# Nanobody variants against a DUF4180 domain-containing protein

A binder for this site on a DUF4180 domain-containing protein must cover a largely helical surface where hydrophobic side chains lie among polar and charged ones. All structures and binding outcomes here come from computation, and none has been measured.

Target sequence: MTIRTIQHNAVTLARVESETVLITDTESALDLMATVQYQTQSRCLIVDSNAFDARFFDLKTRLAGDILQKFVTYQVKLAIIGDFSIYSSKSLQDCIRESNQGRDIFFVRDEREAIAKLSR

Starting nanobody: QWQLVESGGGLVQAGGSLRLSCTASGFTFSSYLTGWYRQTAGNEREWVAFIERSGSTTYADSVKGRFTISRDNAKNTVYLQMNSLKPEDTAVYYCATDDRDILFGLSWGQGTPVTVSS

Structure prediction before any mutation:
């Protein structure tokens, strides 16, 4: 796992990169948030969709709700980079659209979009 | 429709105490994570204390040992007992709970201002 800092519009963002799954539950999500804050002092994370357990994208497991609620609760902003058009679930697509209209959690296609959403 | 209503804010001297209340209508607190946030002028809201559905509590480091969150299920009310208040505790205090209409998020009350004079 590597963490890069990005400065944009006076906001420090943390780009988390990993070849392996990092977030499998609320505990691992909280551990990642704490690690990023310790190393970078940032509350704005950019994480690839592949770093999440695959069950995250199946809303019936409730894993996404549980994990994303921790980000919101502890006021840590998150952008997830991925290709979300591959999912046919209406509930997931509705969640993505609604989340992207907010200020906390964003599902985006690339790092440039992530930076724009998190630093606005 | 459900609502959160905060009360109990006001002006208090440093070293004093206040008890904030948050009463829910249209839903039951025991089914949701509930907590307190505060906001100073020019800053984002910051979390203060949470009480989980289980009754487990969590506090920000800046308030540990001084503030106590509790829940009274019979009154459908969550409290924040604030003791040994300091001027830096001056803020608008907001009650928040899990958003019942979406997968994740928070629903907010209107806020109750607290001013701690030195």
């Amino acid at each position: 796992m590597t963490i890069r800092t990005i400065q944009h519009n006076a906001v420090t963002l943390a780009r988390v990169e990993s070849e392996t799954v990092l977030i499998t539950d609320t505990e691992s999500a909280l551990d990642l948030m704490a690690t990023v804050q310790y190393q970078t002092q940032s509350r704005c994370l950019i994480v690839d969709s592949n770093a999440f357990d695959a069950r995250f994208f199946d809303l019936k497991t409730r894993l996404a709700g549980d994990i994303l609620q921790k980000f919101v609760t502890y006021q840590v902003k998150l952008a997830i980079i991925g290709d979300f058009s591959i999912y046919s679930s209406k509930s997931l697509q509705d969640c993505i659209r609604e989340s992207n209209q907010g200020r906390d959690i964003f599902f985006v296609r690339d790092e440039r979009e992530a930076i724009a959403k998190l630093s606005r | 429709q459900w609502q959160l209503v905060e009360s109990g804010g006001g002006l208090v001297q440093a070293g004093g105490s206040l008890r904030l209340s948050c009463t829910a209508s249209g839903f039951t607190f025991s089914s949701y994570l509930t907590g307190w946030y505060r906001q100073t002028a020019g800053n984002e809201r910051e979390w203060v204390a949470f009480i989980e559905r289980s009754g487990s509590t969590t506090y920000a480091d800046s308030v540990k040992g001084r503030f106590t969150i509790s829940r009274d299920n019979a009154k459908n009310t969550v409290y924040l007992q604030m003791n040994s208040l300091k001027p830096e505790d001056t803020a608008v205090y907001y009650c928040a709970t899990d958003d019942r209409d979406i997968l994740f998020g928070l629903s907010w009350g209107q806020g109750t201002p607290v001013t701690v004079s030195s």

Numbering is sequential along each chain and follows no antibody scheme. At the start, the binder's framework residues Tyr37, Arg45 and Trp47 meet target residues Thr73 to Gln75. In its second binding loop (CDR2), Phe50 rests against target Thr73 and Tyr74, and Glu52 pairs with target Lys70. Its third loop (CDR3) covers the patch around target Leu68, Gln69 and Val72. Each variant is made from the running best, initially this design, and compared with it.

1. Leu106Tyr makes the nanobody far less likely to bind, by the model. The CDR3 leucine lies against target Val72, whereas the tyrosine variant has no reliable placement on the target. A large ring with a polar tip may fit this small hydrophobic contact poorly.

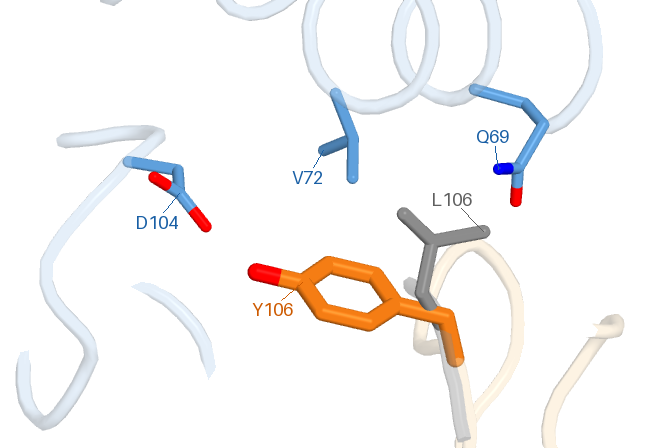
Leu106Tyr overlaid on the earlier pose, with the old side chain gray, the new one orange, and target Gln69, Val72 and Asp104 blue. Each close-up shows one of several predicted models, with close polar atoms joined by dashes; a bond that most other predictions lack is treated as absent in the text.

2. Asp98Glu is expected to help greatly, and the variant becomes the running best. In CDR3, aspartate touches only target Gln69. Glutamate keeps that contact and adds a salt bridge to target Lys70 and a hydrogen bond to target Thr73. Its extra methylene probably brings the same negative charge within reach of both helix residues.

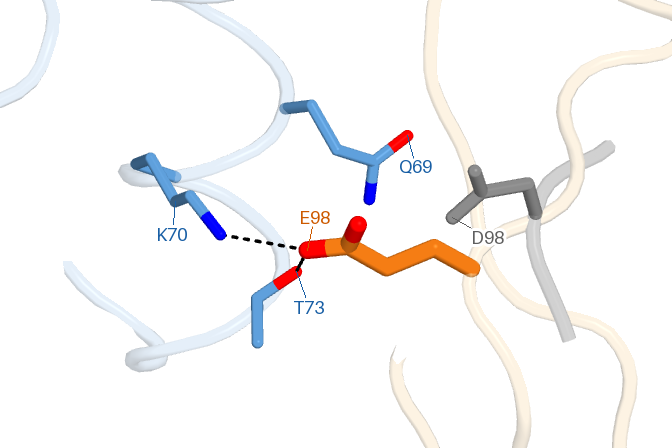
Asp98Glu beside target Gln69, Lys70 and Thr73.

3. Glu98His is expected to hurt badly. Glutamate engages target Gln69, Lys70 and Thr73, but histidine yields no dependable model of the complex. Its mostly neutral ring is presumably a poor substitute for a carboxylate facing a lysine.

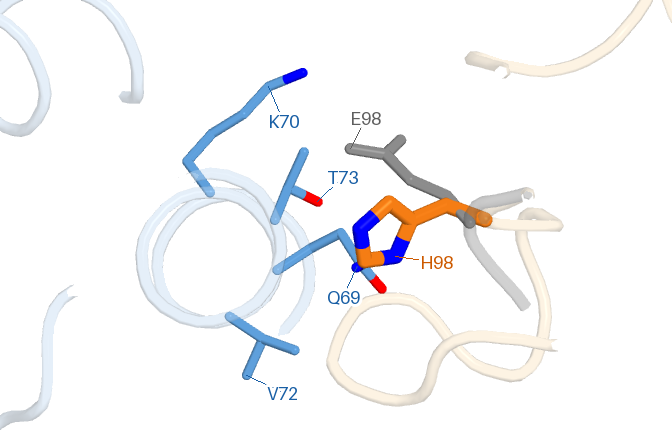
Glu98His overlaid on the earlier pose, with target Gln69, Lys70, Val72 and Thr73.

4. With Glu98Arg, the model finds binding much less likely. The acid that pairs with target Lys70 becomes a long, positive side chain, and the binder's position is left uncertain. Repulsion from the lysine is a plausible cause, and Glu98 stays.

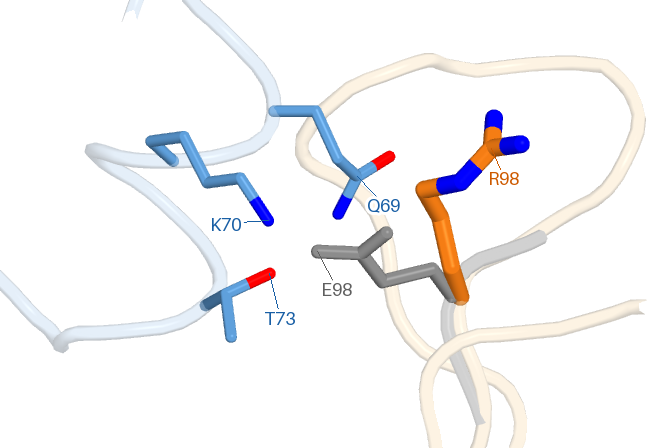
Glu98Arg overlaid on the earlier pose, with target Gln69, Lys70 and Thr73.

5. Glu52Tyr sharply lowers the modelled likelihood of binding. This CDR2 glutamate also forms a salt bridge with target Lys70, which neutral tyrosine cannot do. No trustworthy complex emerges, suggesting that the binder's Glu98 cannot make up for the lost charge, or that the ring is too bulky.

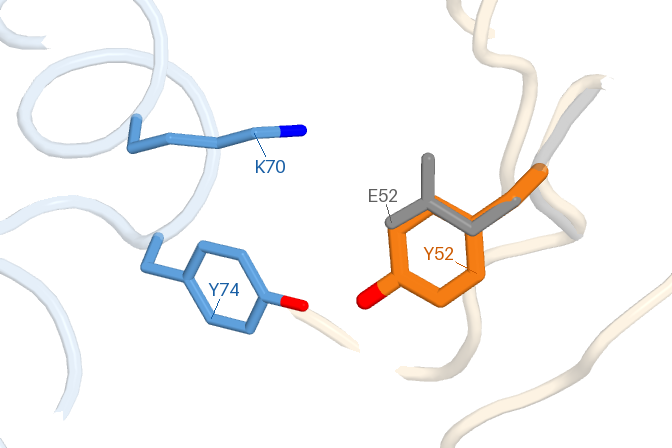
Glu52Tyr overlaid on the earlier pose, with target Lys70 and Tyr74.

6. Together, Glu98Gly and Leu106Tyr are expected to hurt severely. Glycine removes the side chain that reaches target Gln69, Lys70 and Thr73, while tyrosine replaces the leucine on target Val72. The new contacts cannot be assigned. Leu106Tyr fares poorly alone in variant 1, so the glycine's share is unknown.

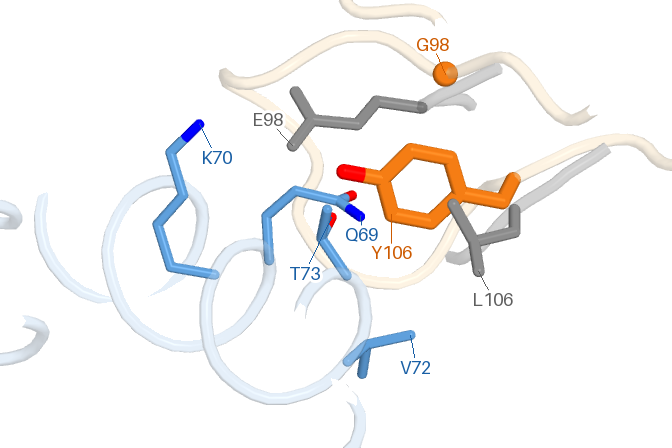
Glu98Gly and Leu106Tyr overlaid on the earlier pose, with target Gln69, Lys70, Val72 and Thr73.

7. Leu106His leaves the design far less likely to bind, by the model. Leucine offers target Val72 a nonpolar partner, and with histidine the model settles on no convincing arrangement. A polar ring probably matches the valine's methyl groups poorly.

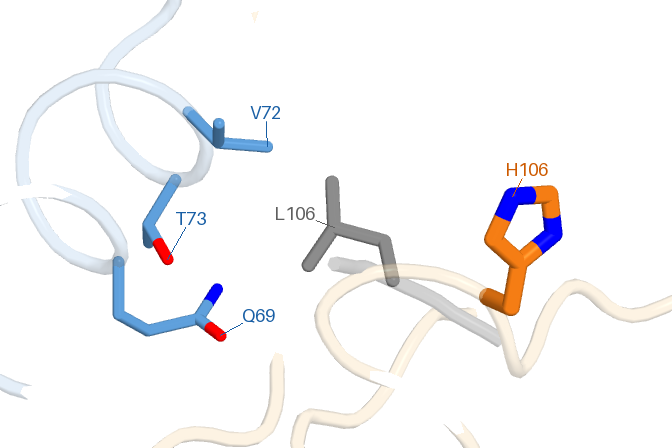
Leu106His overlaid on the earlier pose, with target Gln69, Val72 and Thr73.

8. Leu103Pro is expected to hurt greatly. In the running best, this CDR3 leucine sits against target Gly65 and Cys95, both in helices. The proline variant cannot be placed with confidence. Proline has less reach and restricts the backbone, so it may both uncover this surface and distort the loop.

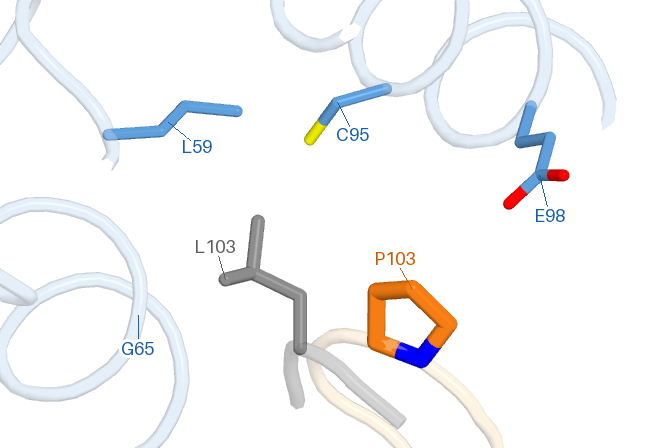
Leu103Pro with the target's Leu59, Gly65, Cys95 and Glu98.

9. Combining Gly105Asn with Leu106Phe makes binding much less likely in the model. Beforehand, the glycine's backbone hydrogen-bonds to target Gln69 and the leucine touches target Val72; afterward, the bound geometry is unclear. Enlarging two neighboring residues may crowd CDR3 against the helix, though this variant alone cannot separate their effects.

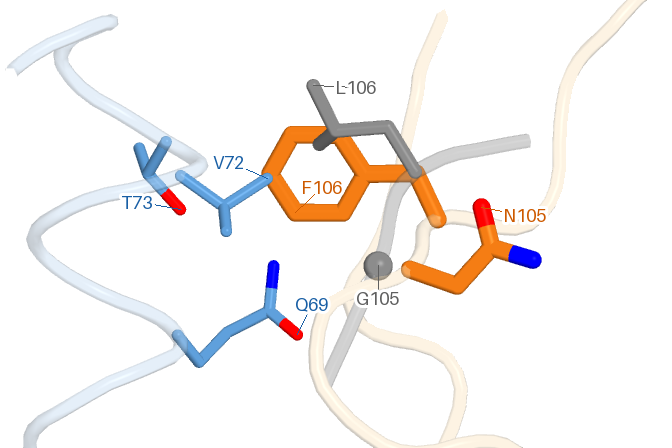
Gly105Asn and Leu106Phe near target Gln69, Val72 and Thr73.

10. Gly105His is expected to hurt badly. The backbone hydrogen bond to target Gln69 gives way to a glancing contact, and the binder's Leu103 and Leu106 lose target Cys95 and Val72, respectively. New contacts from binder Leu33, Glu52 and Thr58 to target Tyr74 do not compensate. Having no side chain, glycine probably lets the loop approach the helix closely.

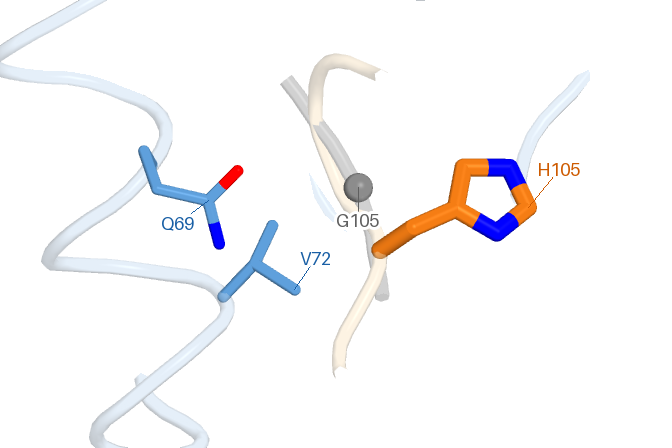
Gly105His beside target Gln69 and Val72.

11. Leu106Phe alone makes the design less likely to bind, by the model. Phenylalanine keeps the contact with target Val72 and also reaches Thr73, while binder Trp47 gains packing against target Gln75. These added contacts do not explain the decline. The larger drop in variant 9 suggests that Gly105Asn carries a cost of its own there.

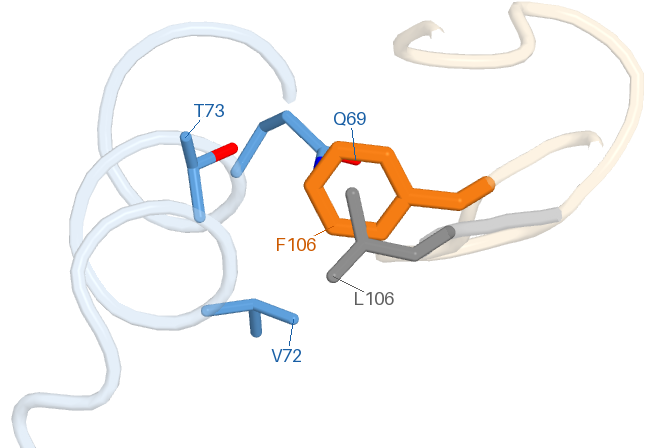
Leu106Phe beside target Gln69, Val72 and Thr73.

12. Arg100Glu is expected to hurt. Neither residue makes a lasting target contact from this CDR3 position, but nearby contacts shift. Binder Leu103 loses target Gly65 and Cys95, and binder Phe104 exchanges target Gln69 for Gly65. The charge reversal may act indirectly by changing how the loop sits.

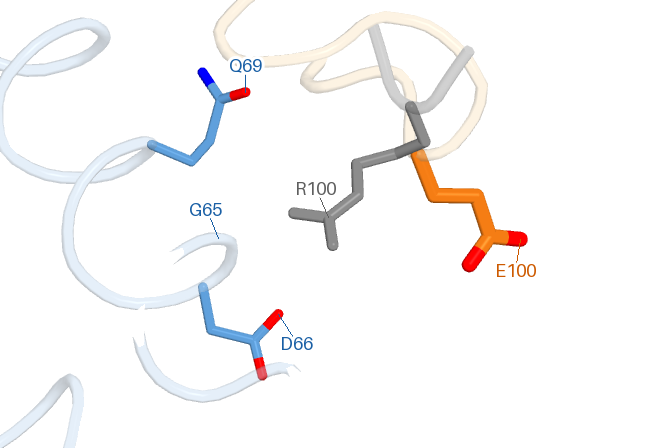
Arg100Glu with target Gly65, Asp66 and Gln69.

13. Phe104Tyr makes binding more likely, by the model, and joins Glu98 in the running best. The CDR3 ring still lies against target Leu68, Gln69 and Val72 on a helix and Ile105 on a strand. Tyrosine adds a hydrogen bond to target Ser99, and binder Leu103 picks up target Leu59. The hydroxyl appears to find a polar partner without disturbing the hydrophobic fit.

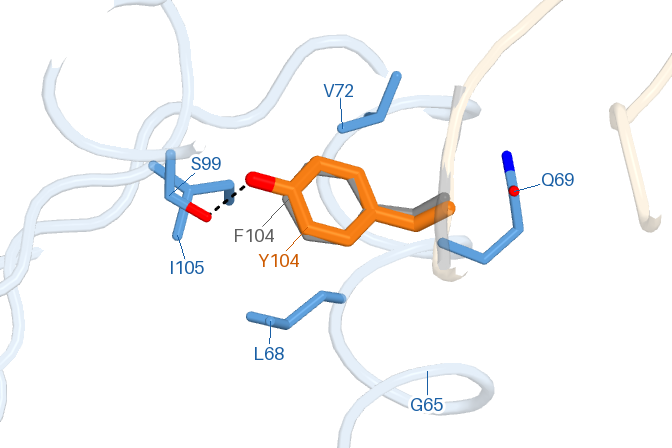
Phe104Tyr among target Gly65, Leu68, Gln69, Val72, Ser99 and Ile105.

14. Tyr104Trp is expected to hurt. Tryptophan retains target Leu68 and Gln69 but loses Val72, Ile105 and the hydrogen bond to Ser99. Binder Leu103 also loses target Gly65. The broader indole probably cannot settle into the space that a single ring occupies.

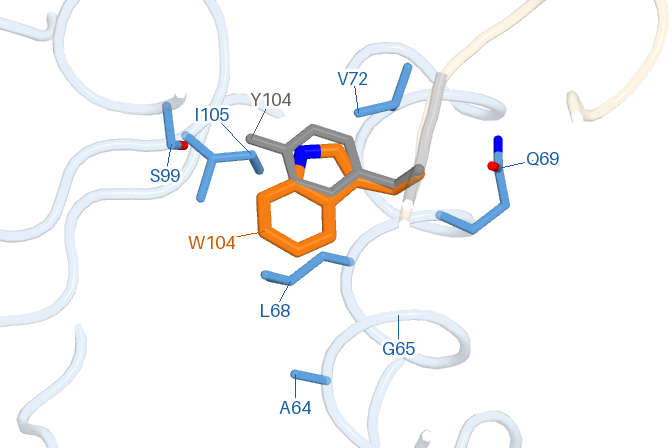
Tyr104Trp among target residues including Leu68, Gln69, Val72, Ser99 and Ile105.

15. With Tyr104Leu and Leu106Asn, the model rates binding as far less likely. The original pair covers target Val72, with the tyrosine also reaching Leu68, Gln69, Ser99 and Ile105, whereas the variant has no well-defined interface. Leucine lacks the ring and hydroxyl, and asparagine is polar, so either replacement could be responsible.

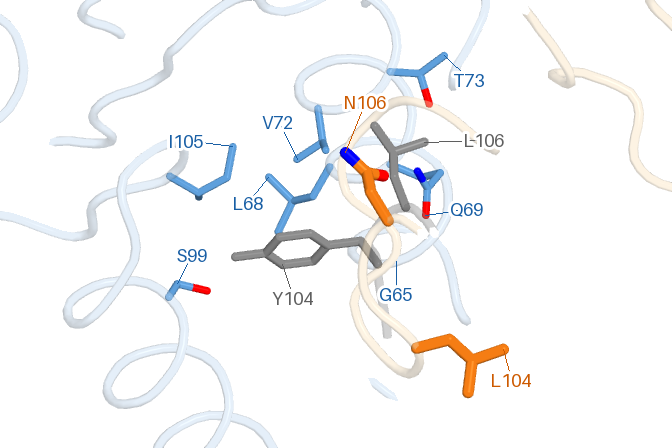
Tyr104Leu and Leu106Asn overlaid on the earlier pose, near target Leu68, Val72, Ser99 and Ile105.

16. Phe50Arg paired with Asp99His is expected to hurt severely. Binder Phe50 lies against target Thr73 and Tyr74, while binder Asp99 only grazes target Gln69. The variant's orientation on the target is uncertain. Trading aromatic packing for a positive charge is one plausible cause, but neither replacement is tested alone.

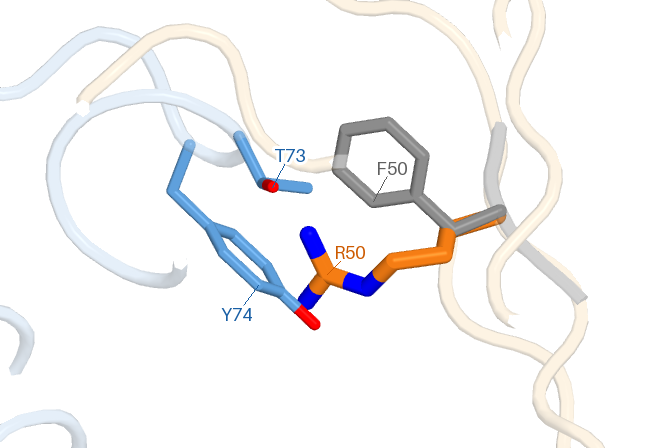
Phe50Arg overlaid on the earlier pose, with target Thr73 and Tyr74.

17. Tyr104Asn and Leu106Thr together make the design much less likely to bind, by the model. Smaller, polar side chains replace the two that cover the patch of target Leu68, Val72 and Ile105, and no credible complex results. Lost hydrophobic packing is a likely reason, although the individual effects remain unresolved.

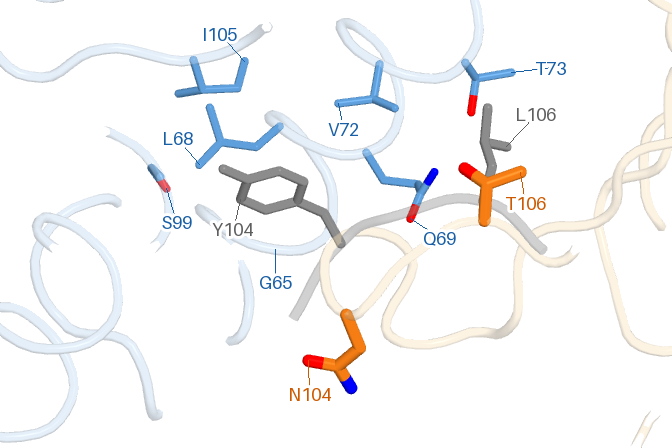
Tyr104Asn and Leu106Thr overlaid on the earlier pose, near target Leu68, Val72, Ser99 and Ile105.

18. Phe29Leu with Ile102Arg is expected to help, and both enter the running best. Neither position, in CDR1 and CDR3 respectively, contacts the target consistently before or after. Binder Glu98 even loses its salt bridge to target Lys70 and its hydrogen bond to target Thr73. The contacts do not account for the gain, and neither replacement can be credited alone.

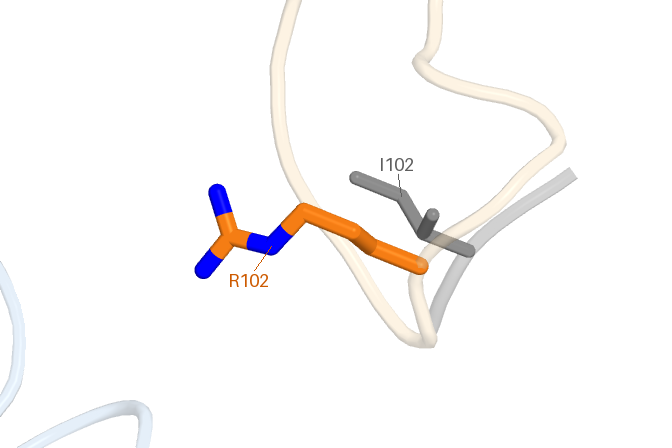
Ile102Arg, with no target residue near enough to be drawn.

The overall best design carries Phe29Leu, Asp98Glu, Ile102Arg and Phe104Tyr. By the model, it is far more likely to bind than the starting nanobody, and its interface is predicted with confidence.

Final sequence: QWQLVESGGGLVQAGGSLRLSCTASGFTLSSYLTGWYRQTAGNEREWVAFIERSGSTTYADSVKGRFTISRDNAKNTVYLQMNSLKPEDTAVYYCATEDRDRLYGLSWGQGTPVTVSS

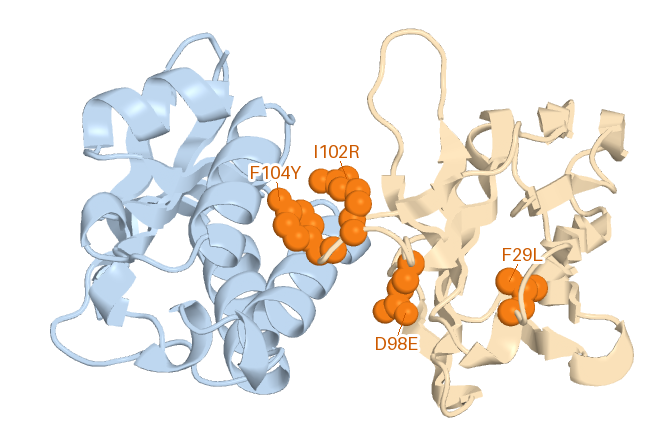
The final complex, with the target pale blue, the binder pale orange and side chains that differ from the start as orange spheres.

The predictions favor a binder whose CDR3 fits closely over the target's hydrophobic patch. At binder position 104 they prefer tyrosine, whose ring covers target Leu68, Gln69, Val72 and Ile105 while its hydroxyl can reach Ser99. Around it they favor Leu103 against target Leu59 and Gly65, Gly105 with its backbone bonded to target Gln69, and aliphatic Leu106 against target Val72.

For the polar part of the site, they favor glutamate at binder positions 52 and 98, near target Lys70, although only Glu52 keeps its salt bridge in the final design. Binder Phe50 and the unvaried Leu33, Tyr37, Arg45 and Trp47 cover target Thr73 to Gln75, and binder Glu44 pairs with target Lys77.

On the binder, the predictions argue against proline at 103, added bulk at 105, tryptophan at 104, rings at 106, loss of either acid near the target's Lys70, and charge reversal at 100. Smaller side chains at 104, small polar ones at 106 and arginine at 50 also look unfavorable, though that evidence comes only from paired replacements.